# Mutating a nanobody against holo-[acyl-carrier-protein] synthase

Target, holo-[acyl-carrier-protein] synthase from *Negativicoccus succinicivorans*: MKIYFGNDIVKISRIQKACERHPQFLERVFTAGEIAHAQGRVQMQWASLAGIYAAKEAAVKALTTGFRKGKFTDVEISWSELGQPMLQWHGVYAEQAQSLGIISASVSISHEKEMAIAGVTLLGETNANR

Starting nanobody, numbered sequentially along the chain: QVQLQESGGGLVQAGDSLRLSCAASGRTFSRYTMGWFRQAPGKEREFVAGILSTDGRAHYADFVKGRFTISRDNVKNTVYLQMNSLKPEDTAVYYCAALGLKKGSSGAYLYSYWGQGTQVTVSS

Modelled complex:
Amino acid sequence: MKIYFGNDIVKISRIQKACERHPQFLERVFTAGEIAHAQGRVQMQWASLAGIYAAKEAAVKALTTGFRKGKFTDVEISWSELGQPMLQWHGVYAEQAQSLGIISASVSISHEKEMAIAGVTLLGETNANR
Amino acid sequence: QVQLQESGGGLVQAGDSLRLSCAASGRTFSRYTMGWFRQAPGKEREFVAGILSTDGRAHYADFVKGRFTISRDNVKNTVYLQMNSLKPEDTAVYYCAALGLKKGSSGAYLYSYWGQGTQVTVSS
Repeated sequence: MKIYFGNDIVKISRIQKACERHPQFLERVFTAGEIAHAQGRVQMQWASLAGIYAAKEAAVKALTTGFRKGKFTDVEISWSELGQPMLQWHGVYAEQAQSLGIISASVSISHEKEMAIAGVTLLGETNANR
Repeated sequence: QVQLQESGGGLVQAGDSLRLSCAASGRTFSRYTMGWFRQAPGKEREFVAGILSTDGRAHYADFVKGRFTISRDNVKNTVYLQMNSLKPEDTAVYYCAALGLKKGSSGAYLYSYWGQGTQVTVSS
């Protein structure tokens, strides 16, 4: 068993400004469900989006690839009924996760005033590559 | 800038299927990320499914559990929600929404355009 970890911190205003300057940025980075989740958090929608962005960055750092040939939307954040953030992989990141034998992921997202932070821990089986 | 009209709601039995339609008018439909939301009595409106304008990928709320499928027809300017294996818990008013910046809003580029809703009732 091997543990992978990544974290990321981002200024909330950076995400807000990117979305305001480039309308397509929102749709290129976030899934339809992630956008809906942030909108439901009316007074914290930019903090929520920044947290999701940080989680995607943390996820690909933990996967040891960074954002290379895959899309930001290929790393999807969703929420359980209890409000716990969850991680799903798509595209090239799903292939990488499978090659590393990833069987579990934990995601934590926090924000305070100007900053959002996320951490991602992955559990992988050794010798899962075939 | 875009107007949305839902249709296809009705009364059905648990286990039945139903297809909702959302017709769009105004600006080019293909430029909008589209979503379906629902609101049961006494509950907040919640996301059901969405389809991105950039790559057409669909995303679903966890409670959908593979029972619903969103699709779009850019020739007819219509988005669909195919709902299978309906449960009494799916009873709600279903709303179609489009992502976009609405003038006079907070300036957010979020789901800003909404239809009037269509009632779906699932009896046990």

All structures and binding changes here are a computational model's predictions, not experimental observations.

## CDR3 and its partners in CDR1 and CDR2

Candidate 1 is A108L/Y109I. If these mutations were made in the starting binder, binding would probably improve. In CDR3, A108 only grazes target Q45 and W46, whereas L108 rests against target E20 and W46 and hydrogen-bonds to Q45 through its backbone. I109 gives up the tyrosine's contact with target P23, and binder L52 leaves target A32. Leucine's longer nonpolar reach plausibly outweighs these losses, though the mutations are not tested separately. This candidate becomes the reference.

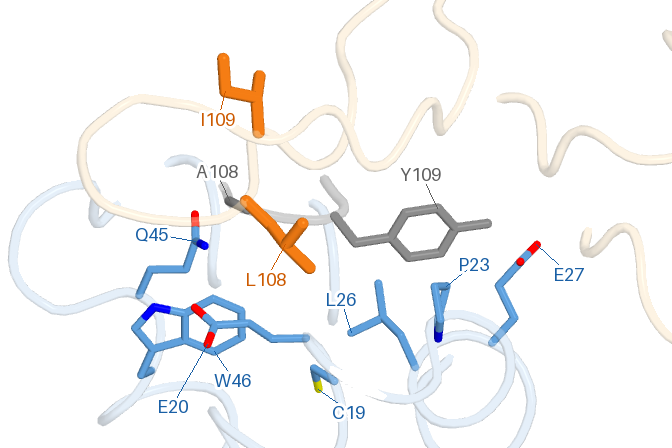
A108L/Y109I near target E20, P23, Q45 and W46, with old side chains in gray, new ones in orange and target residues in blue. The close-ups each come from a single predicted structure, whose polar contacts are dashed; only those that persist from model to model count as bonds in the text.

Candidate 2 is R57K/G107I. With this pair, the modelled complex seems much more loosely bound than the reference. In CDR2, lysine keeps arginine's salt bridge to target D74. In CDR3, G107 brushes target E20, while I107 finds no lasting partner. These small contact changes do not explain so large a drop. The reference stays.

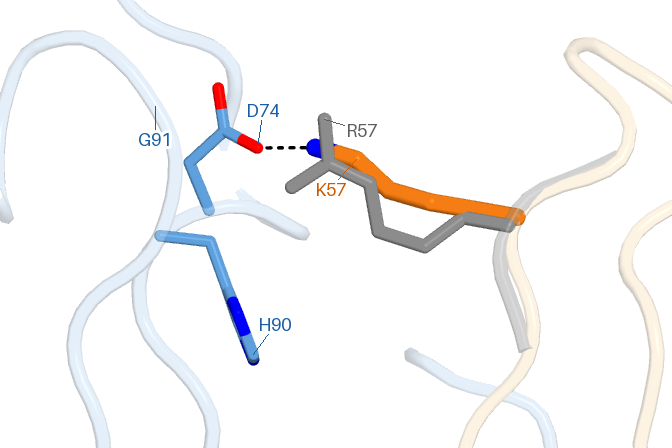
R57K beside target D74, H90 and G91.

Candidate 3 is T33S/L108V. In this binder, the pair is predicted to reduce binding sharply. S33 in CDR1 preserves threonine's hydrogen bond to target E27, but V108 only skims target Q45, losing leucine's backbone hydrogen bond and its packing on E20 and W46. Binder L52 regains target A32, while binder H59, D62 and L110 lose target E76, M86 and Q45, respectively. Valine may be too short for this patch. Neither mutation is kept.

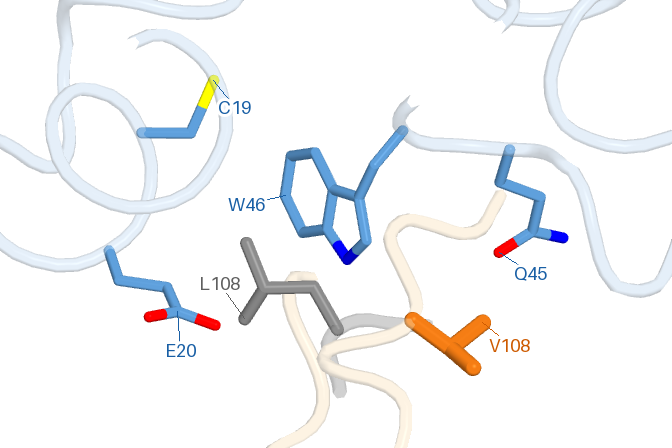
L108V among target C19, E20, Q45 and W46.

Candidate 4 is T33Y/G107A/L110F. Applied to the reference, it yields a far looser predicted binder. The model cannot place it reliably, so its contacts are unknown. In the reference, T33 hydrogen-bonds to target E27, G107 lies at the edge of E20, and L110 nestles against target I35, Q39 and Q45. Aromatic rings at 33 and 110 could crowd these sites, but no single mutation can be blamed. The reference is unchanged.

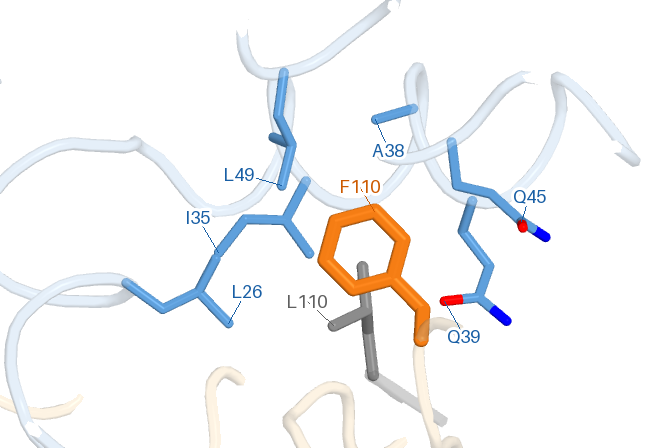
L110F near target I35, A38, Q39 and Q45.

Candidate 5 is R57Y/L101H/L108F. If these changes were made, binding would probably be severely compromised. Y57 trades the salt bridge to target D74 for glancing contact with T73, D74 and H90. F108 holds none of leucine's contacts. H101 hydrogen-bonds to target E27 and the backbone of P23, which L101 merely brushes, and binder L110 gains target L26. These gains apparently cannot offset the losses at 57 and 108, and the candidate is set aside.

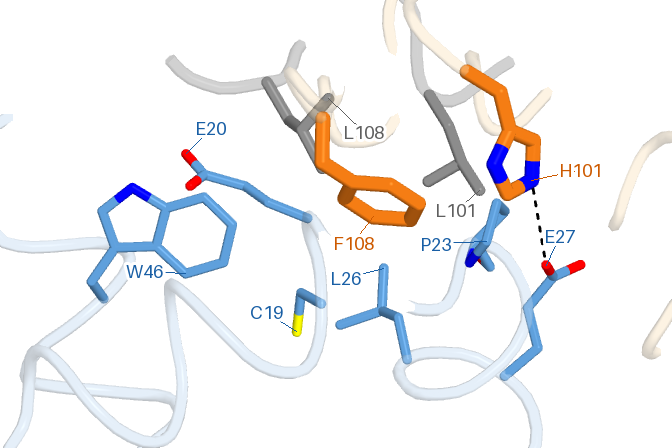
L108F and L101H near target E20, P23, E27 and W46.

Candidate 6 is R57Q/L99V. With these mutations, the modelled complex seems about as tightly bound as the reference. Q57 replaces the salt bridge to target D74 with a hydrogen bond to T73. In CDR3, L99 lies against target L26, E27 and I35, while V99 contacts I35 and Q39. Binder T33 and L52 gain target A32, and binder L108 loses its hold on target Q45 and W46. The salt bridge thus looks dispensable when other contacts compensate. The reference stays.

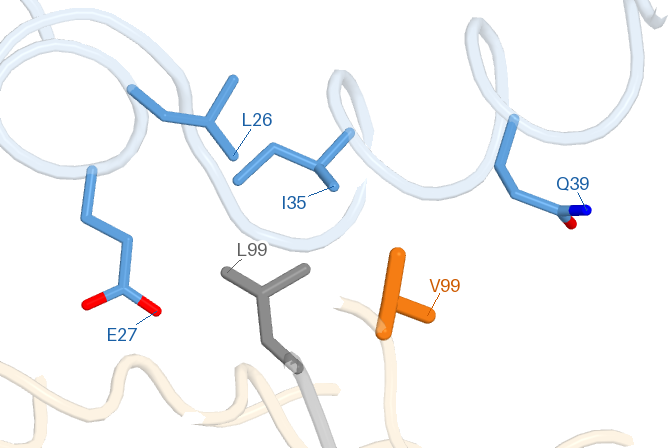
L99V among target L26, E27, I35 and Q39.

Candidate 7 is T33N/G50W. In this binder, the pair is expected to reduce binding greatly, and no dependable pose emerges. In the reference, T33 hydrogen-bonds to target E27 and G50 in CDR2 sits just within reach of target A32. There may be no room for tryptophan where glycine has no side chain, although T33N could also contribute. Both are dropped.

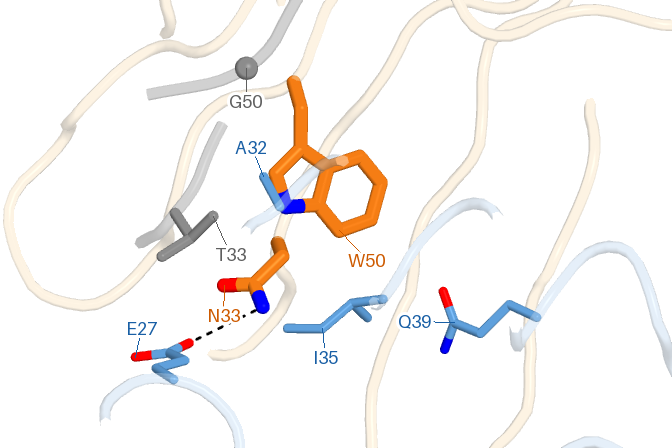
G50W/T33N near target E27, A32, I35 and Q39.

## CDR3 along the target helices

Candidate 8 is K103R/Y111V/S112A. Applied to the reference, it yields a tighter predicted binder. Y111 contacts target I35 and A36 and hydrogen-bonds to Q39 and the backbone of A32, whereas V111 only grazes Q39. A112 settles against target Q39 and R103 brushes E20, where neither old residue has a stable partner.

Binder T33 and L52 gain target A32, and L52 also gains E27, while binder L52, H59 and D62 lose target T31, E76 and M86, respectively. Removing the bulky tyrosine may let the binder reseat, but the credit belongs to the three mutations together. This candidate becomes the reference, and its pose has L101 against target L26 and W46, L108 against C19 and E20, and L110 against L26, A38 and Q39.

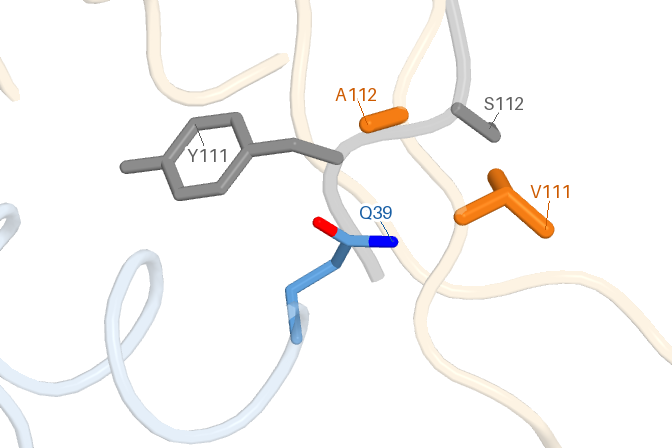
Y111V/S112A beside target Q39, with the old binder superimposed on the new pose.

Candidate 9 is L108S/A112S. If these substitutions were made, binding would probably be compromised. S108 keeps contact with target E20 and the backbone hydrogen bond to W46, and adds one to E20, but loses leucine's packing on C19. S112 retains alanine's contact with target Q39 and hydrogen-bonds to it, while binder L99 loses Q39. The added hydrogen bonds may be a poor exchange for nonpolar packing, since polar groups must shed water to form them. The reference stays.

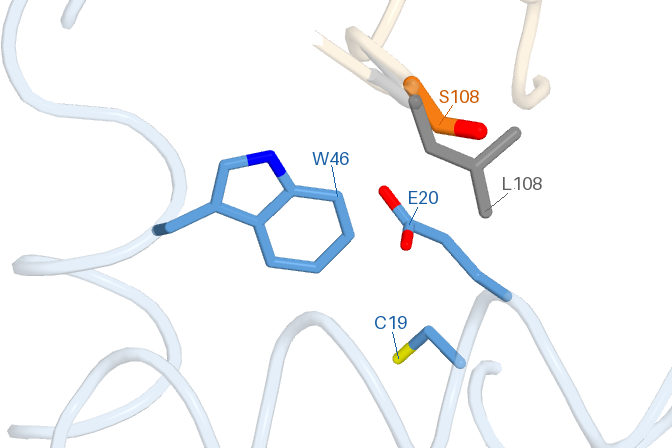
L108S beside target C19, E20 and W46.

## CDR2 and CDR3 on either side of target E27

Candidate 10 is L52G/D55G. With these CDR2 mutations, the modelled complex seems more loosely bound. L52 covers target E27 and A32, but G52 hardly reaches E27. G55 loses aspartate's marginal contact with target K71. Binder T54 also loses its hydrogen bonds to target E27, and framework F47 leaves target A36, although binder H59 and L110 gain some packing. The glycines plausibly remove contact surface and make the loop floppier. Neither is retained.

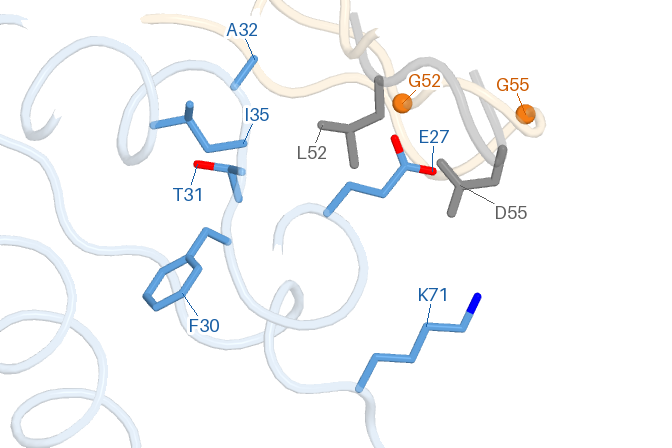
L52G/D55G near target E27, A32 and K71.

Candidate 11 is L101S/L108N/L110H. In this binder, the three changes cut predicted binding drastically, leaving no trustworthy pose. The original leucines together cover target C19, E20, L26, A38, Q39 and W46, and the backbones of L108 and L110 hydrogen-bond to target W46 and Q45. Making all three polar probably dismantles the hydrophobic face of CDR3. The reference stands.

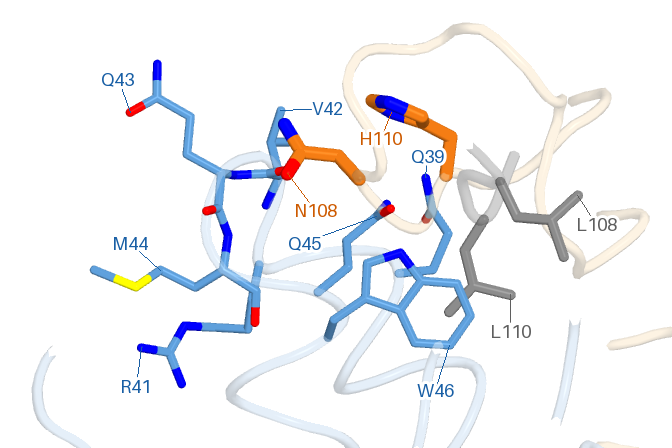
L108N/L110H near target Q39, Q45 and W46, with the variant superimposed on the earlier design's pose.

Candidate 12 is L52F/G107P/A112S. Applied to the reference, it yields a looser predicted binder. F52 keeps leucine's contacts with target E27 and A32 and extends to T31 and T73. P107 skims target Q16 as glycine does, but no longer E20, and S112 again hydrogen-bonds to target Q39. Despite some gains elsewhere, binder R57 loses its salt bridge to target D74, and binder F47 and L99 lose target A36 and I35. The larger ring may displace its neighbors, or proline may constrain CDR3. The candidate is not kept.

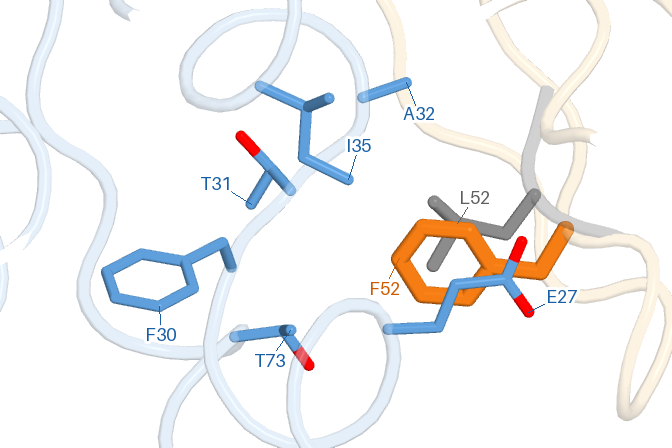
L52F among target E27, T31, A32 and T73.

Candidate 13 is R57H/H59R/L110N. If these mutations were made, binding would probably suffer heavily. H57 loses arginine's hydrogen bond to target T73 and salt bridge to D74, though it also escapes the like charge of K71. R59 gives up histidine's hydrogen bond to the target A32 backbone, but forms a salt bridge to E76, hydrogen-bonds to the T73 backbone and reaches H90. N110 touches only target Q45, abandoning L26, A38 and Q39. The new salt bridge apparently cannot repay the losses at 57 and 110. The reference stays.

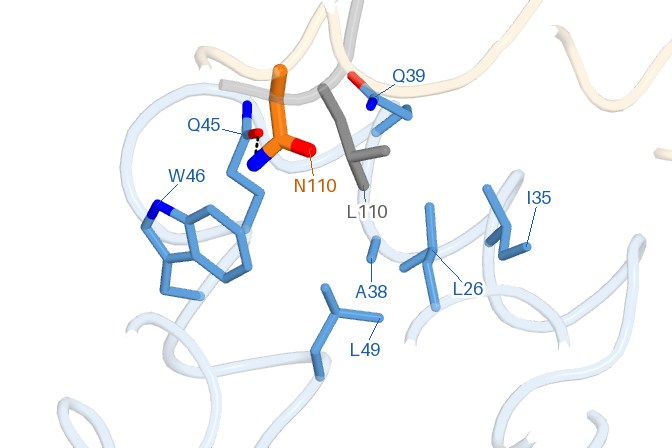
L110N near target L26, A38, Q39 and Q45.

Candidate 14 is G50Y/L110H. With this pair, the complex is predicted to be much more loosely bound, and its pose is too uncertain to read. Tyrosine adds bulk where G50 sits close to target A32, and histidine puts a polar ring where L110 meets target L26, A38 and Q39. Either could be responsible, as other candidates that enlarge G50 or replace L110 also fare badly. Both are discarded.

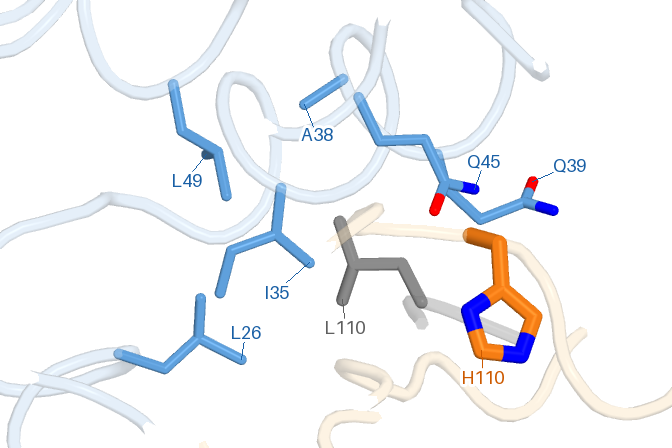
L110H near target L26, A38, Q39 and Q45, with the variant superimposed on the earlier design's pose.

Candidate 15 is L101N/L108Y. In this binder, the pair reduces predicted binding. N101 keeps leucine's contact with target L26 but loses W46. Y108 keeps target E20 and the backbone hydrogen bond to W46, but loses C19. Binder F47 and L99 also lose target A36 and Q39, while binder T54 and L110 gain target Q24 and Q45. Leucine's flexible, nonpolar shape seems to fit this surface better than an amide or a flat ring. The reference is unchanged.

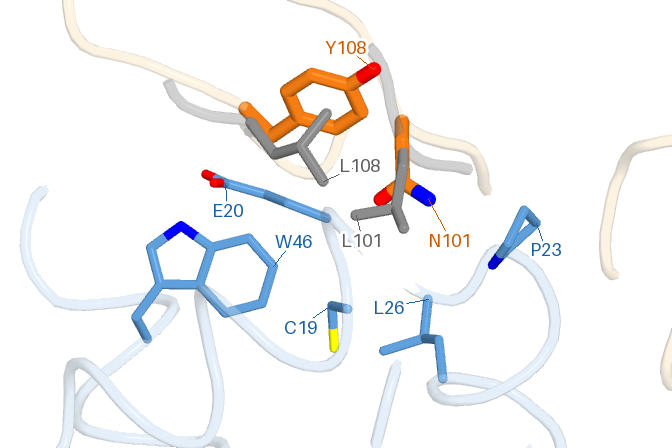
L108Y/L101N near target C19, E20, L26 and W46.

Candidate 16 is Y32F/L52Y. Applied to the reference, it yields a looser predicted binder. In CDR1, F32 only brushes target E27, just as tyrosine does. Y52 keeps target E27, reaches T31 and T73 and hydrogen-bonds to the F30 backbone, but gives up A32. As with F52, binder F47 loses target A36 and binder R57 loses its salt bridge to D74, suggesting that a ring at 52 gains contacts at its neighbors' expense. The reference stays.

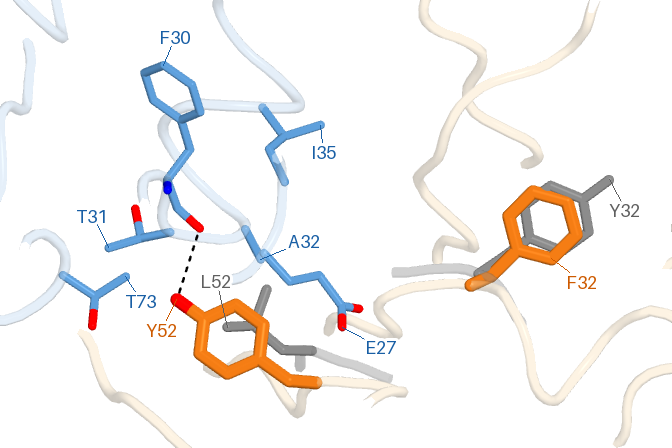
L52Y/Y32F near target E27, F30, T31 and T73.

## The whole interface

The best design is candidate 8, which carries K103R/A108L/Y109I/Y111V/S112A. It is predicted to bind far better than the starting nanobody, and its interface is modelled with confidence.

Its sequence: QVQLQESGGGLVQAGDSLRLSCAASGRTFSRYTMGWFRQAPGKEREFVAGILSTDGRAHYADFVKGRFTISRDNVKNTVYLQMNSLKPEDTAVYYCAALGLKRGSSGLILVAYWGQGTQVTVSS

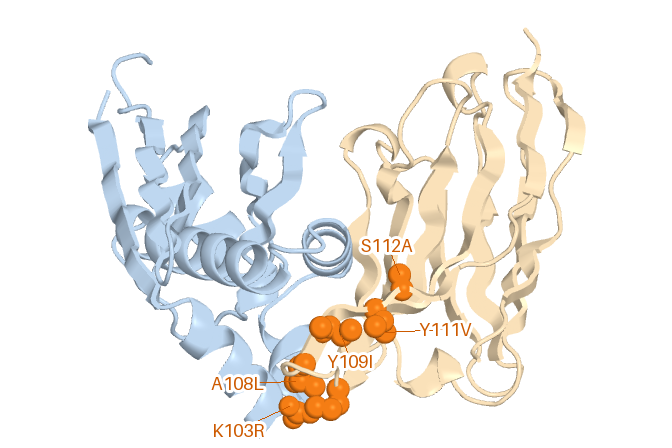
The final complex, with the target in pale blue, the binder in pale orange and side chains that differ from the start as orange spheres.

The predictions favor a nonpolar CDR3 face, with leucine at binder 101 against target L26 and W46, at 108 against C19 and E20, and at 110 against L26, A38 and Q39. Backbone hydrogen bonds from 108 and 110 to target W46 and Q45 support this face. Compact V111 and A112 are favored as a set with R103.

Along the target helix bearing A32 and A36, the favored design keeps framework F37 and F47, glycine at 50, leucine at 52, histidine at 59 and an aliphatic residue at 99. Target E27 takes hydrogen bonds from the small polar binder residues T33, S53 and T54. Binder R57 pairs with target T73 and D74, though glutamine appears tolerable alongside L99V.

The predictions disfavor candidates with bulky residues at binder 50, glycine or an aromatic ring at 52, or polar or aromatic replacements for the leucines at 101, 108 and 110, as well as the one with valine at 108. Because mutations always come in combination, these preferences are inferences. Across them, added hydrogen bonds and salt bridges do not appear to make up for lost leucine packing.